# Side-chain changes in a minibinder against a TonB C-terminal domain

The binder covered an exposed strand of the target and the loops and helices beside it, a largely hydrophobic surface bordered by charged residues. The target was a TonB C-terminal domain-containing protein from unclassified Cyanobacteriota.

Target sequence: MANTSDILHPDDPKYNDRLATLLEGNRELSAEELKQLGIRLDRDLKLRVGLLVETNGTATVLPNTTKVESGNITADVAERLAKKIIQQWKFQPTLQEGKPIPRAYYLPITISPLKK

Starting binder, 68 residues: NELDEDFEINLIFFFDPKTNRYRLYAVITYDLRDDTIRIKFFYELDEDELEEILDFLYRILRDRRRRR

Predicted structure:
Amino acid sequence: MANTSDILHPDDPKYNDRLATLLEGNRELSAEELKQLGIRLDRDLKLRVGLLVETNGTATVLPNTTKVESGNITADVAERLAKKIIQQWKFQPTLQEGKPIPRAYYLPITISPLKK
Amino acid sequence: NELDEDFEINLIFFFDPKTNRYRLYAVITYDLRDDTIRIKFFYELDEDELEEILDFLYRILRDRRRRR
Repeated sequence: MANTSDILHPDDPKYNDRLATLLEGNRELSAEELKQLGIRLDRDLKLRVGLLVETNGTATVLPNTTKVESGNITADVAERLAKKIIQQWKFQPTLQEGKPIPRAYYLPITISPLKK
Repeated sequence: NELDEDFEINLIFFFDPKTNRYRLYAVITYDLRDDTIRIKFFYELDEDELEEILDFLYRILRDRRRRR
């Protein structure tokens, strides 16, 4: 609860100076790792994930905020997958009036397993 | 007290059978405040892969219009 109390209100005009921007992160998921989590990516997986982006550009998945909107997995499994993906990513931090600030987001994430 | 839902992140993985891995080929961020789409590609796409991503983008835009 306490970790989400400082989020910016979306009606604030300064809110959109710059949202956090994904720069880089792990770009591969092994089929073995997904299988160990009990996940089969045979269709779109849609999540909502709470995350905190720090001023140094790291991101932390907020506990107990992950929901599964579509997909045959539990919220707990979805949170573990989100941690595996997002916590290895680096962001440009949120800017408010030109200054980096820490900020919590509630992100809809769709994972679409298109076959090559 | 709700978290902000200012943008959507869509992760596009293609399965690579040579490595038995899902590779993240594109990240599509839809900024819901100004209706802009940002796409970041990590690998070169062939025509079939591009067509799949275009179909995905059309679905996003269609879903957005329905919510209005």

The binder's first strand ran along target residues Tyr105 to Leu114, and its second paired with target Arg27 to Ala31. Nothing was measured in the laboratory; all structures and effects were computed predictions. Each trial changed the current lead, the best binder up to that point, and was compared with it.

## Trial 1: Ile53Phe

Ile53, in the binder's helix, had no steady contact with the target. Ile53Phe was predicted to be detrimental to binding and was dropped. The phenylalanine did not engage the target either, and neighboring binder Glu52 lost contact with target Leu114. The larger ring may have disturbed the binder's own packing.

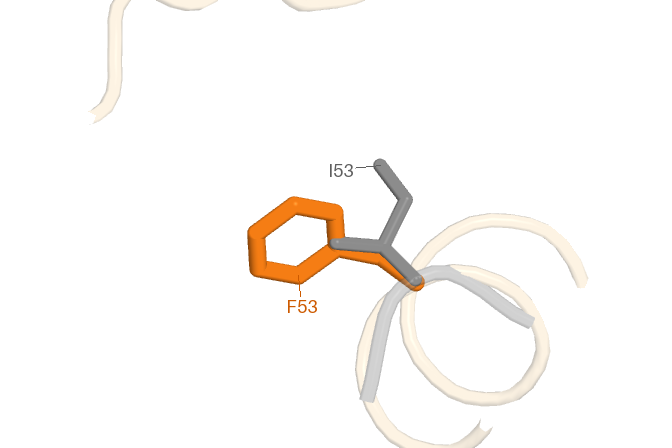
Ile53Phe, with the old binder laid onto the new pose, the old side chain gray and the new one orange; target residues, otherwise blue, are too distant to be drawn. Each close-up shows one of several predicted models, with close polar atoms joined by dashes; the description keeps to bonds found in a majority of the models.

## Trial 2: Glu8Leu and Leu24Tyr

Glu8, in the first strand, grazed target Pro108. Leu24, in the second, packed against target Arg27 and Trp89 and formed a backbone hydrogen bond with Arg27. As a result of the two changes, much predicted affinity was lost, and neither was kept. The variant had no reliable pose. Tyrosine may have been too bulky beside Trp89, although the changes could not be separated.

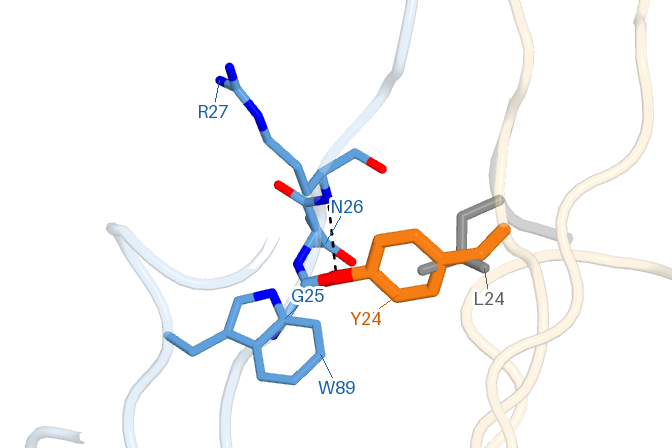
Leu24Tyr with target Gly25, Asn26, Arg27 and Trp89.

## Trial 3: Leu11Ile

Leu11, in the first strand, lay against target Trp89 and Ile109 and shared a backbone hydrogen bond with Thr110. With Leu11Ile, the binder was predicted to hold the target more loosely, so leucine stayed. The variant could not be placed with confidence. Isoleucine is just as hydrophobic but branches nearer the backbone, which suggested that shape mattered here.

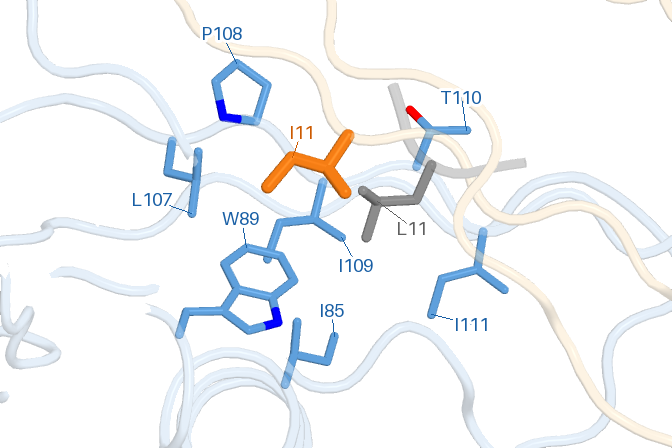
Leu11Ile with target Ile85, Trp89 and Leu107 to Ile111.

## Trial 4: Asn20Asp and Tyr43Gln

Asn20, in the second strand, made a backbone hydrogen bond with target Ala31, while loop residue Tyr43 brushed target Arg27 and Glu28. The double variant behaved as a compromised binder in the prediction and was set aside. Asp20 kept the backbone bond, and Gln43 made no steady contact. These small differences did not explain the decline.

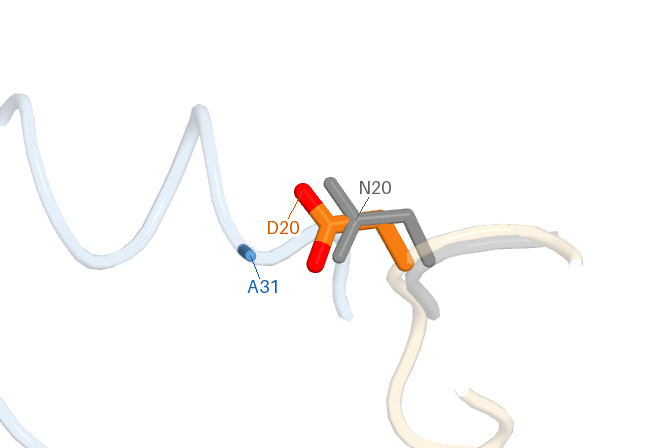
Asn20Asp with target Ala31.

## Trial 5: Leu3Met

Leu3, in the binder's N-terminal loop, was changed from a residue resting on target Tyr106 to methionine. The computed outcome for binding was essentially no change, and the lead stood. Met3 reached target Gly50, Thr65 and Ala104 as well as Tyr106. The site evidently had room, but a flexible chain may pay for its extra contacts in lost freedom.

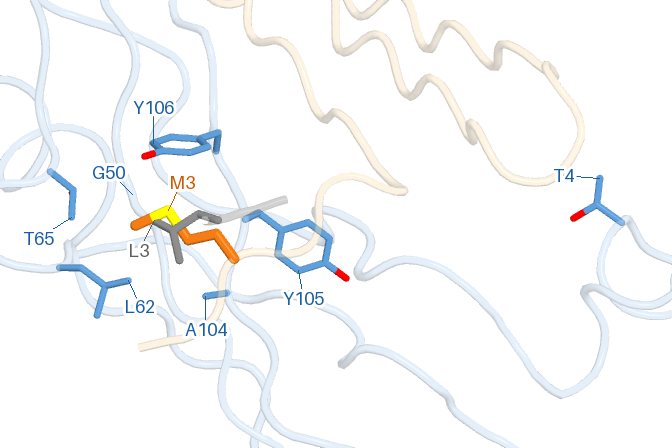
Leu3Met with target Gly50, Leu62, Thr65 and Ala104 to Tyr106.

## Trial 6: Asp6Glu and Leu11Thr

Loop residue Asp6 lightly touched target Arg103, and Leu11 sat against target Trp89 and Ile109. Relative to the current lead, the pair was predicted to be detrimental and was not retained. Glu6 formed a salt bridge with Arg103, while binder Asp4 stopped packing against that arginine. Thr11 added hydrogen bonds to the backbone of target Pro108 but lost Ile109. Like isoleucine, threonine branches near the backbone and may have fitted poorly, although Asp6Glu could have contributed.

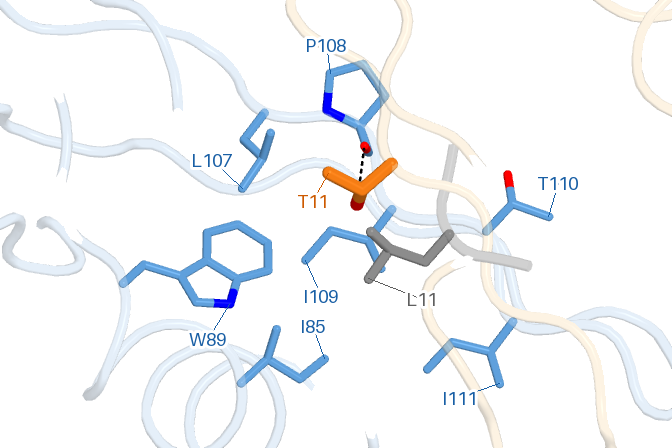
Leu11Thr with target Ile85, Trp89 and Leu107 to Ile111.

## Trial 7: Phe14Val and Leu24Lys

Phe14, in the first strand, covered target Leu114, and Leu24 lay against target Arg27 and Trp89. Predicted affinity fell sharply as a result of these changes, which were discarded. No dependable pose emerged. Valine offered less nonpolar surface, and lysine would have brought a positive charge near Arg27; either could have been responsible.

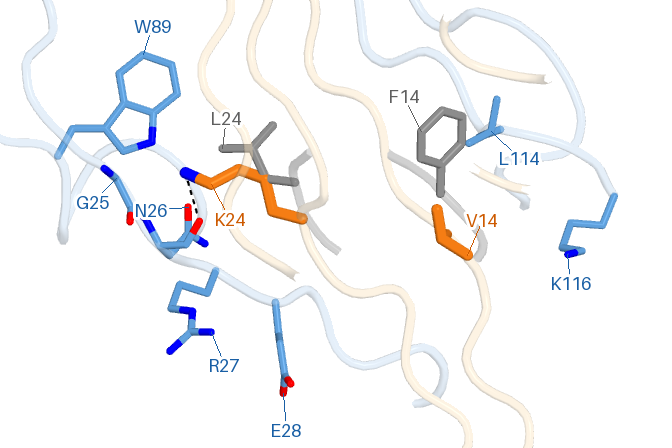
Leu24Lys and Phe14Val with target Arg27, Glu28, Trp89, Leu114 and Lys116.

## Trial 8: Leu3Thr and Leu24Asp

Leu3 contacted target Tyr106, and Leu24 contacted target Arg27 and Trp89. With both replaced, the binder was expected to bind far more loosely, and the lead was unchanged. The pose was again uncertain. Aspartate might have complemented Arg27, but it could not supply leucine's nonpolar packing against Trp89. Threonine also removed hydrophobic surface, so the cause remained ambiguous.

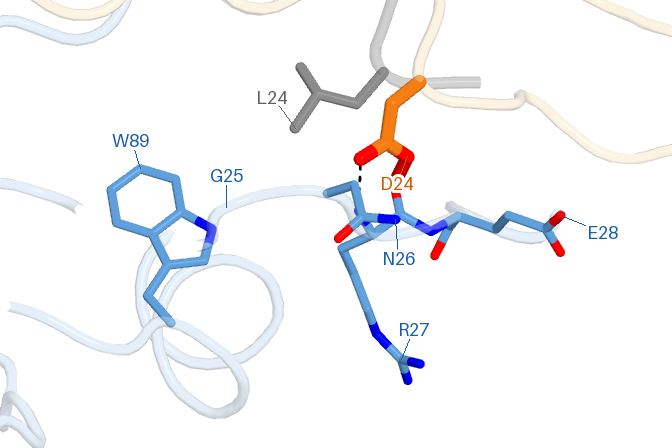
Leu24Asp with target Gly25 to Glu28 and Trp89.

## Trial 9: Leu3Phe

Leu3 still had target Tyr106 as its only packing partner. Leu3Phe behaved as an improved binder in the prediction and became the current lead. Phe3 kept Tyr106 and added target Gly50, Leu62, Thr65, Ala104 and Tyr105, while binder Asp4 also gained contact with Tyr105. The rigid ring probably filled this largely nonpolar site better than leucine or flexible methionine.

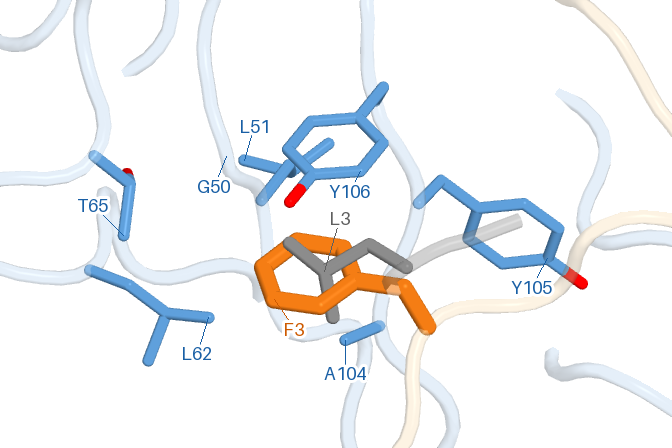
Leu3Phe with target Gly50, Leu51, Leu62, Thr65 and Ala104 to Tyr106.

## Trial 10: Arg23Leu

Arg23, in the second strand, packed against target Glu28 and formed a salt bridge with it. It was changed to leucine. The predicted outcome was a decline in binding, so arginine was retained. Leu23 still touched Glu28 but could not pair with its charge. The pose also shifted, rearranging the first strand's backbone hydrogen bonds. A nonpolar side chain probably suited this acidic neighbor poorly.

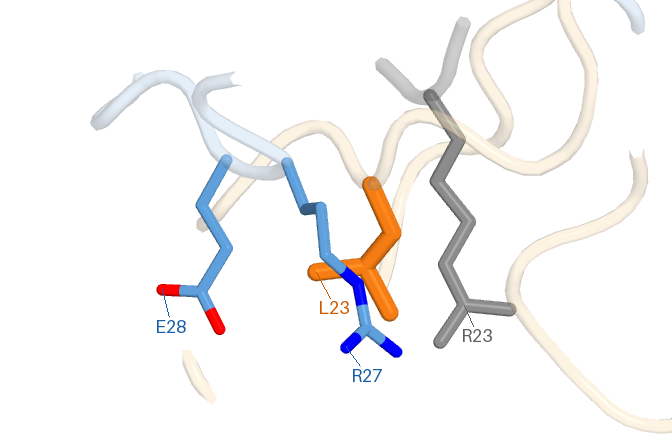
Arg23Leu with target Arg27 and Glu28.

## Trial 11: Asp48Glu

Asp48, in the binder's helix, made only glancing contact with target Lys116. Asp48Glu was likely neutral for predicted binding and was not adopted in this trial. Glu48 had no steady target contact, consistent with a conservative change at the edge of the interface.

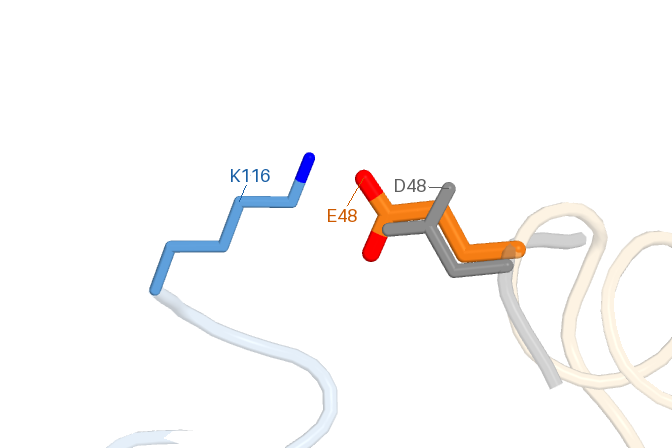
Asp48Glu with target Lys116.

## Trial 12: Phe3Tyr and Asp31Leu

Phe3 occupied the site around target Leu62 and Tyr106, and Asp31, in the second strand, formed a salt bridge with target Lys14 in the current lead. The two changes brought a large loss of computed affinity and were abandoned. The variant had no trustworthy pose. A buried tyrosine hydroxyl or the removal of the charge pair could each have been costly.

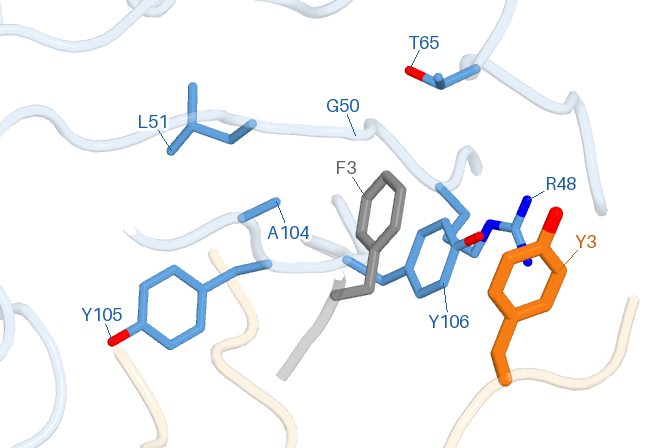
Phe3Tyr, laid onto the earlier design's pose, with target Arg48, Gly50, Leu51, Thr65 and Ala104 to Tyr106.

## Trial 13: Ile9Phe

Ile9, in the first strand, rested on target Tyr105 and Leu107. With Ile9Phe, the binder was modelled to bind much as the current lead did, and isoleucine stayed. Phe9 kept Leu107 and exchanged Tyr105 for target Phe91, apparently trading one hydrophobic contact for a comparable one.

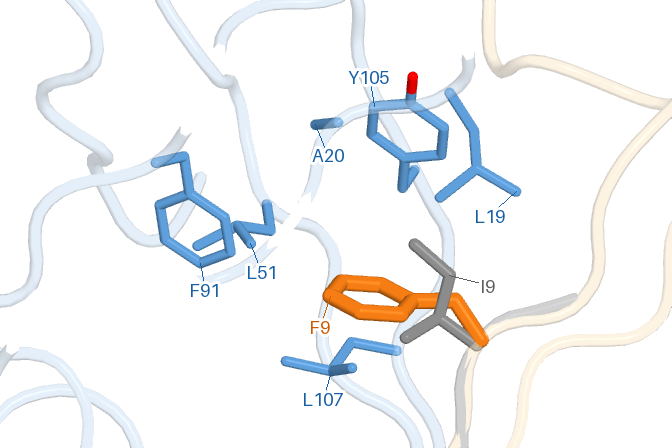
Ile9Phe with target Leu19, Ala20, Leu51, Phe91, Tyr105 and Leu107.

## Trial 14: Tyr22Asp

Tyr22, in the second strand, made a backbone hydrogen bond with target Leu29 and packed against target Leu34, Leu41, Ile111, Ser112 and Pro113. Tyr22Asp behaved as a compromised binder in the prediction and was dropped. Asp22 kept the backbone bond and both leucine contacts but lost the rest, and the pose shifted. Placing a charge among nonpolar side chains was probably unfavorable.

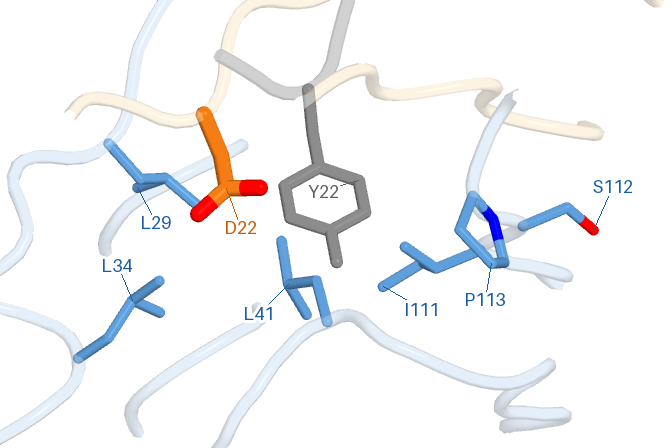
Tyr22Asp with target Leu29, Leu34, Leu41 and Ile111 to Pro113.

## Trial 15: Tyr22Thr

Tyr22, which spanned the target patch from Leu34 and Leu41 to Pro113, was next changed to threonine. The predicted outcome was an improvement, and this variant became the current lead. Thr22 kept the backbone bond and packed against target Leu29 and Leu41. Binder Phe15 gained contact with Leu41 and a backbone hydrogen bond to target Leu114, although binder Arg23 lost its salt bridge with target Glu28. A small, strand-favoring residue may have let the first strand settle closer without introducing aspartate's charge.

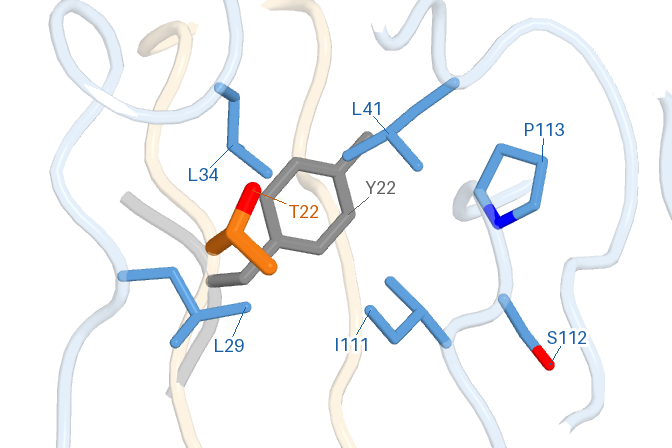
Tyr22Thr with target Leu29, Leu34, Leu41 and Ile111 to Pro113.

## Trial 16: Phe3Ile and Asp48Glu

Phe3 contacted target Gly50, Leu62, Thr65 and Ala104 to Tyr106, while Asp48 now had no steady target partner. Together, the changes were predicted to be beneficial, and both were carried forward. Ile3 kept all of these contacts except Gly50. Glu48 packed against target Leu114 and Lys115 and hydrogen-bonded to the Lys115 backbone. Asp48Glu alone had been neutral on an earlier lead, but it had made no such contacts there, so neither change could be given sole credit.

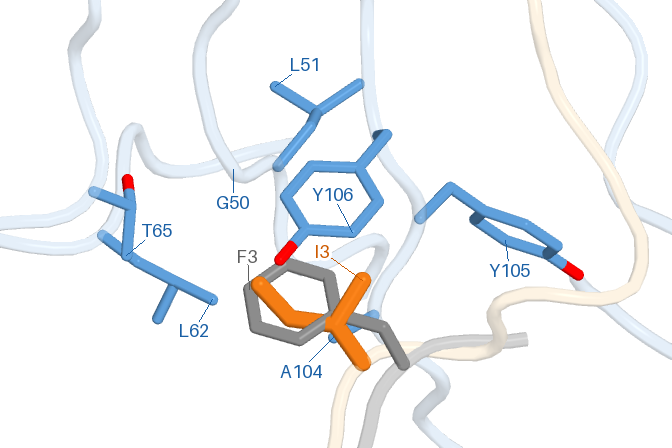
Phe3Ile with target Gly50, Leu51, Leu62, Thr65 and Ala104 to Tyr106.

## The best design and the target's preferences

The best design differed from the start by Leu3Ile, Tyr22Thr and Asp48Glu. It was predicted to bind far better than the starting binder, with a confidently modelled interface.

Final binder: NEIDEDFEINLIFFFDPKTNRTRLYAVITYDLRDDTIRIKFFYELDEEELEEILDFLYRILRDRRRRR

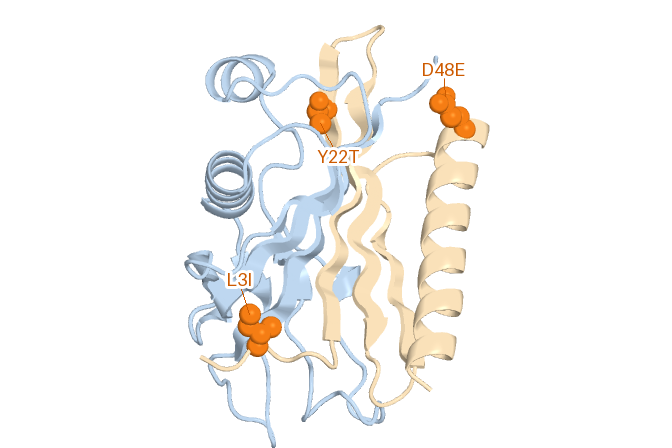
The whole final complex, with the target pale blue, the binder pale orange and the side chains that differ from the start as orange spheres.

The predictions favored a binder strand hydrogen-bonded along target Tyr106 to Leu114, with hydrophobic side chains at binder positions 7, 9, 11, 13, 14 and 15. Position 9 accepted isoleucine or phenylalanine, whereas position 11 did best with leucine against target Trp89 and Ile109. At position 3, phenylalanine, or isoleucine accompanied by Glu48, suited the site around target Leu62 and Tyr106.

In the second binder strand, the predictions favored small, uncharged threonine at position 22 and leucine at position 24. Arginine was preferred to leucine at position 23, even though its salt bridge did not persist. At the rim, binder Asp4, Arg21 and Asp31 paired with target Arg103, Glu28 and Lys14, respectively.

The predictions argued against isoleucine at binder position 11, aspartate at 22 and phenylalanine at 53. They also cautioned against bulky or charged replacements for Leu24 and polar groups at positions 3 and 11, although those were tested only alongside other changes.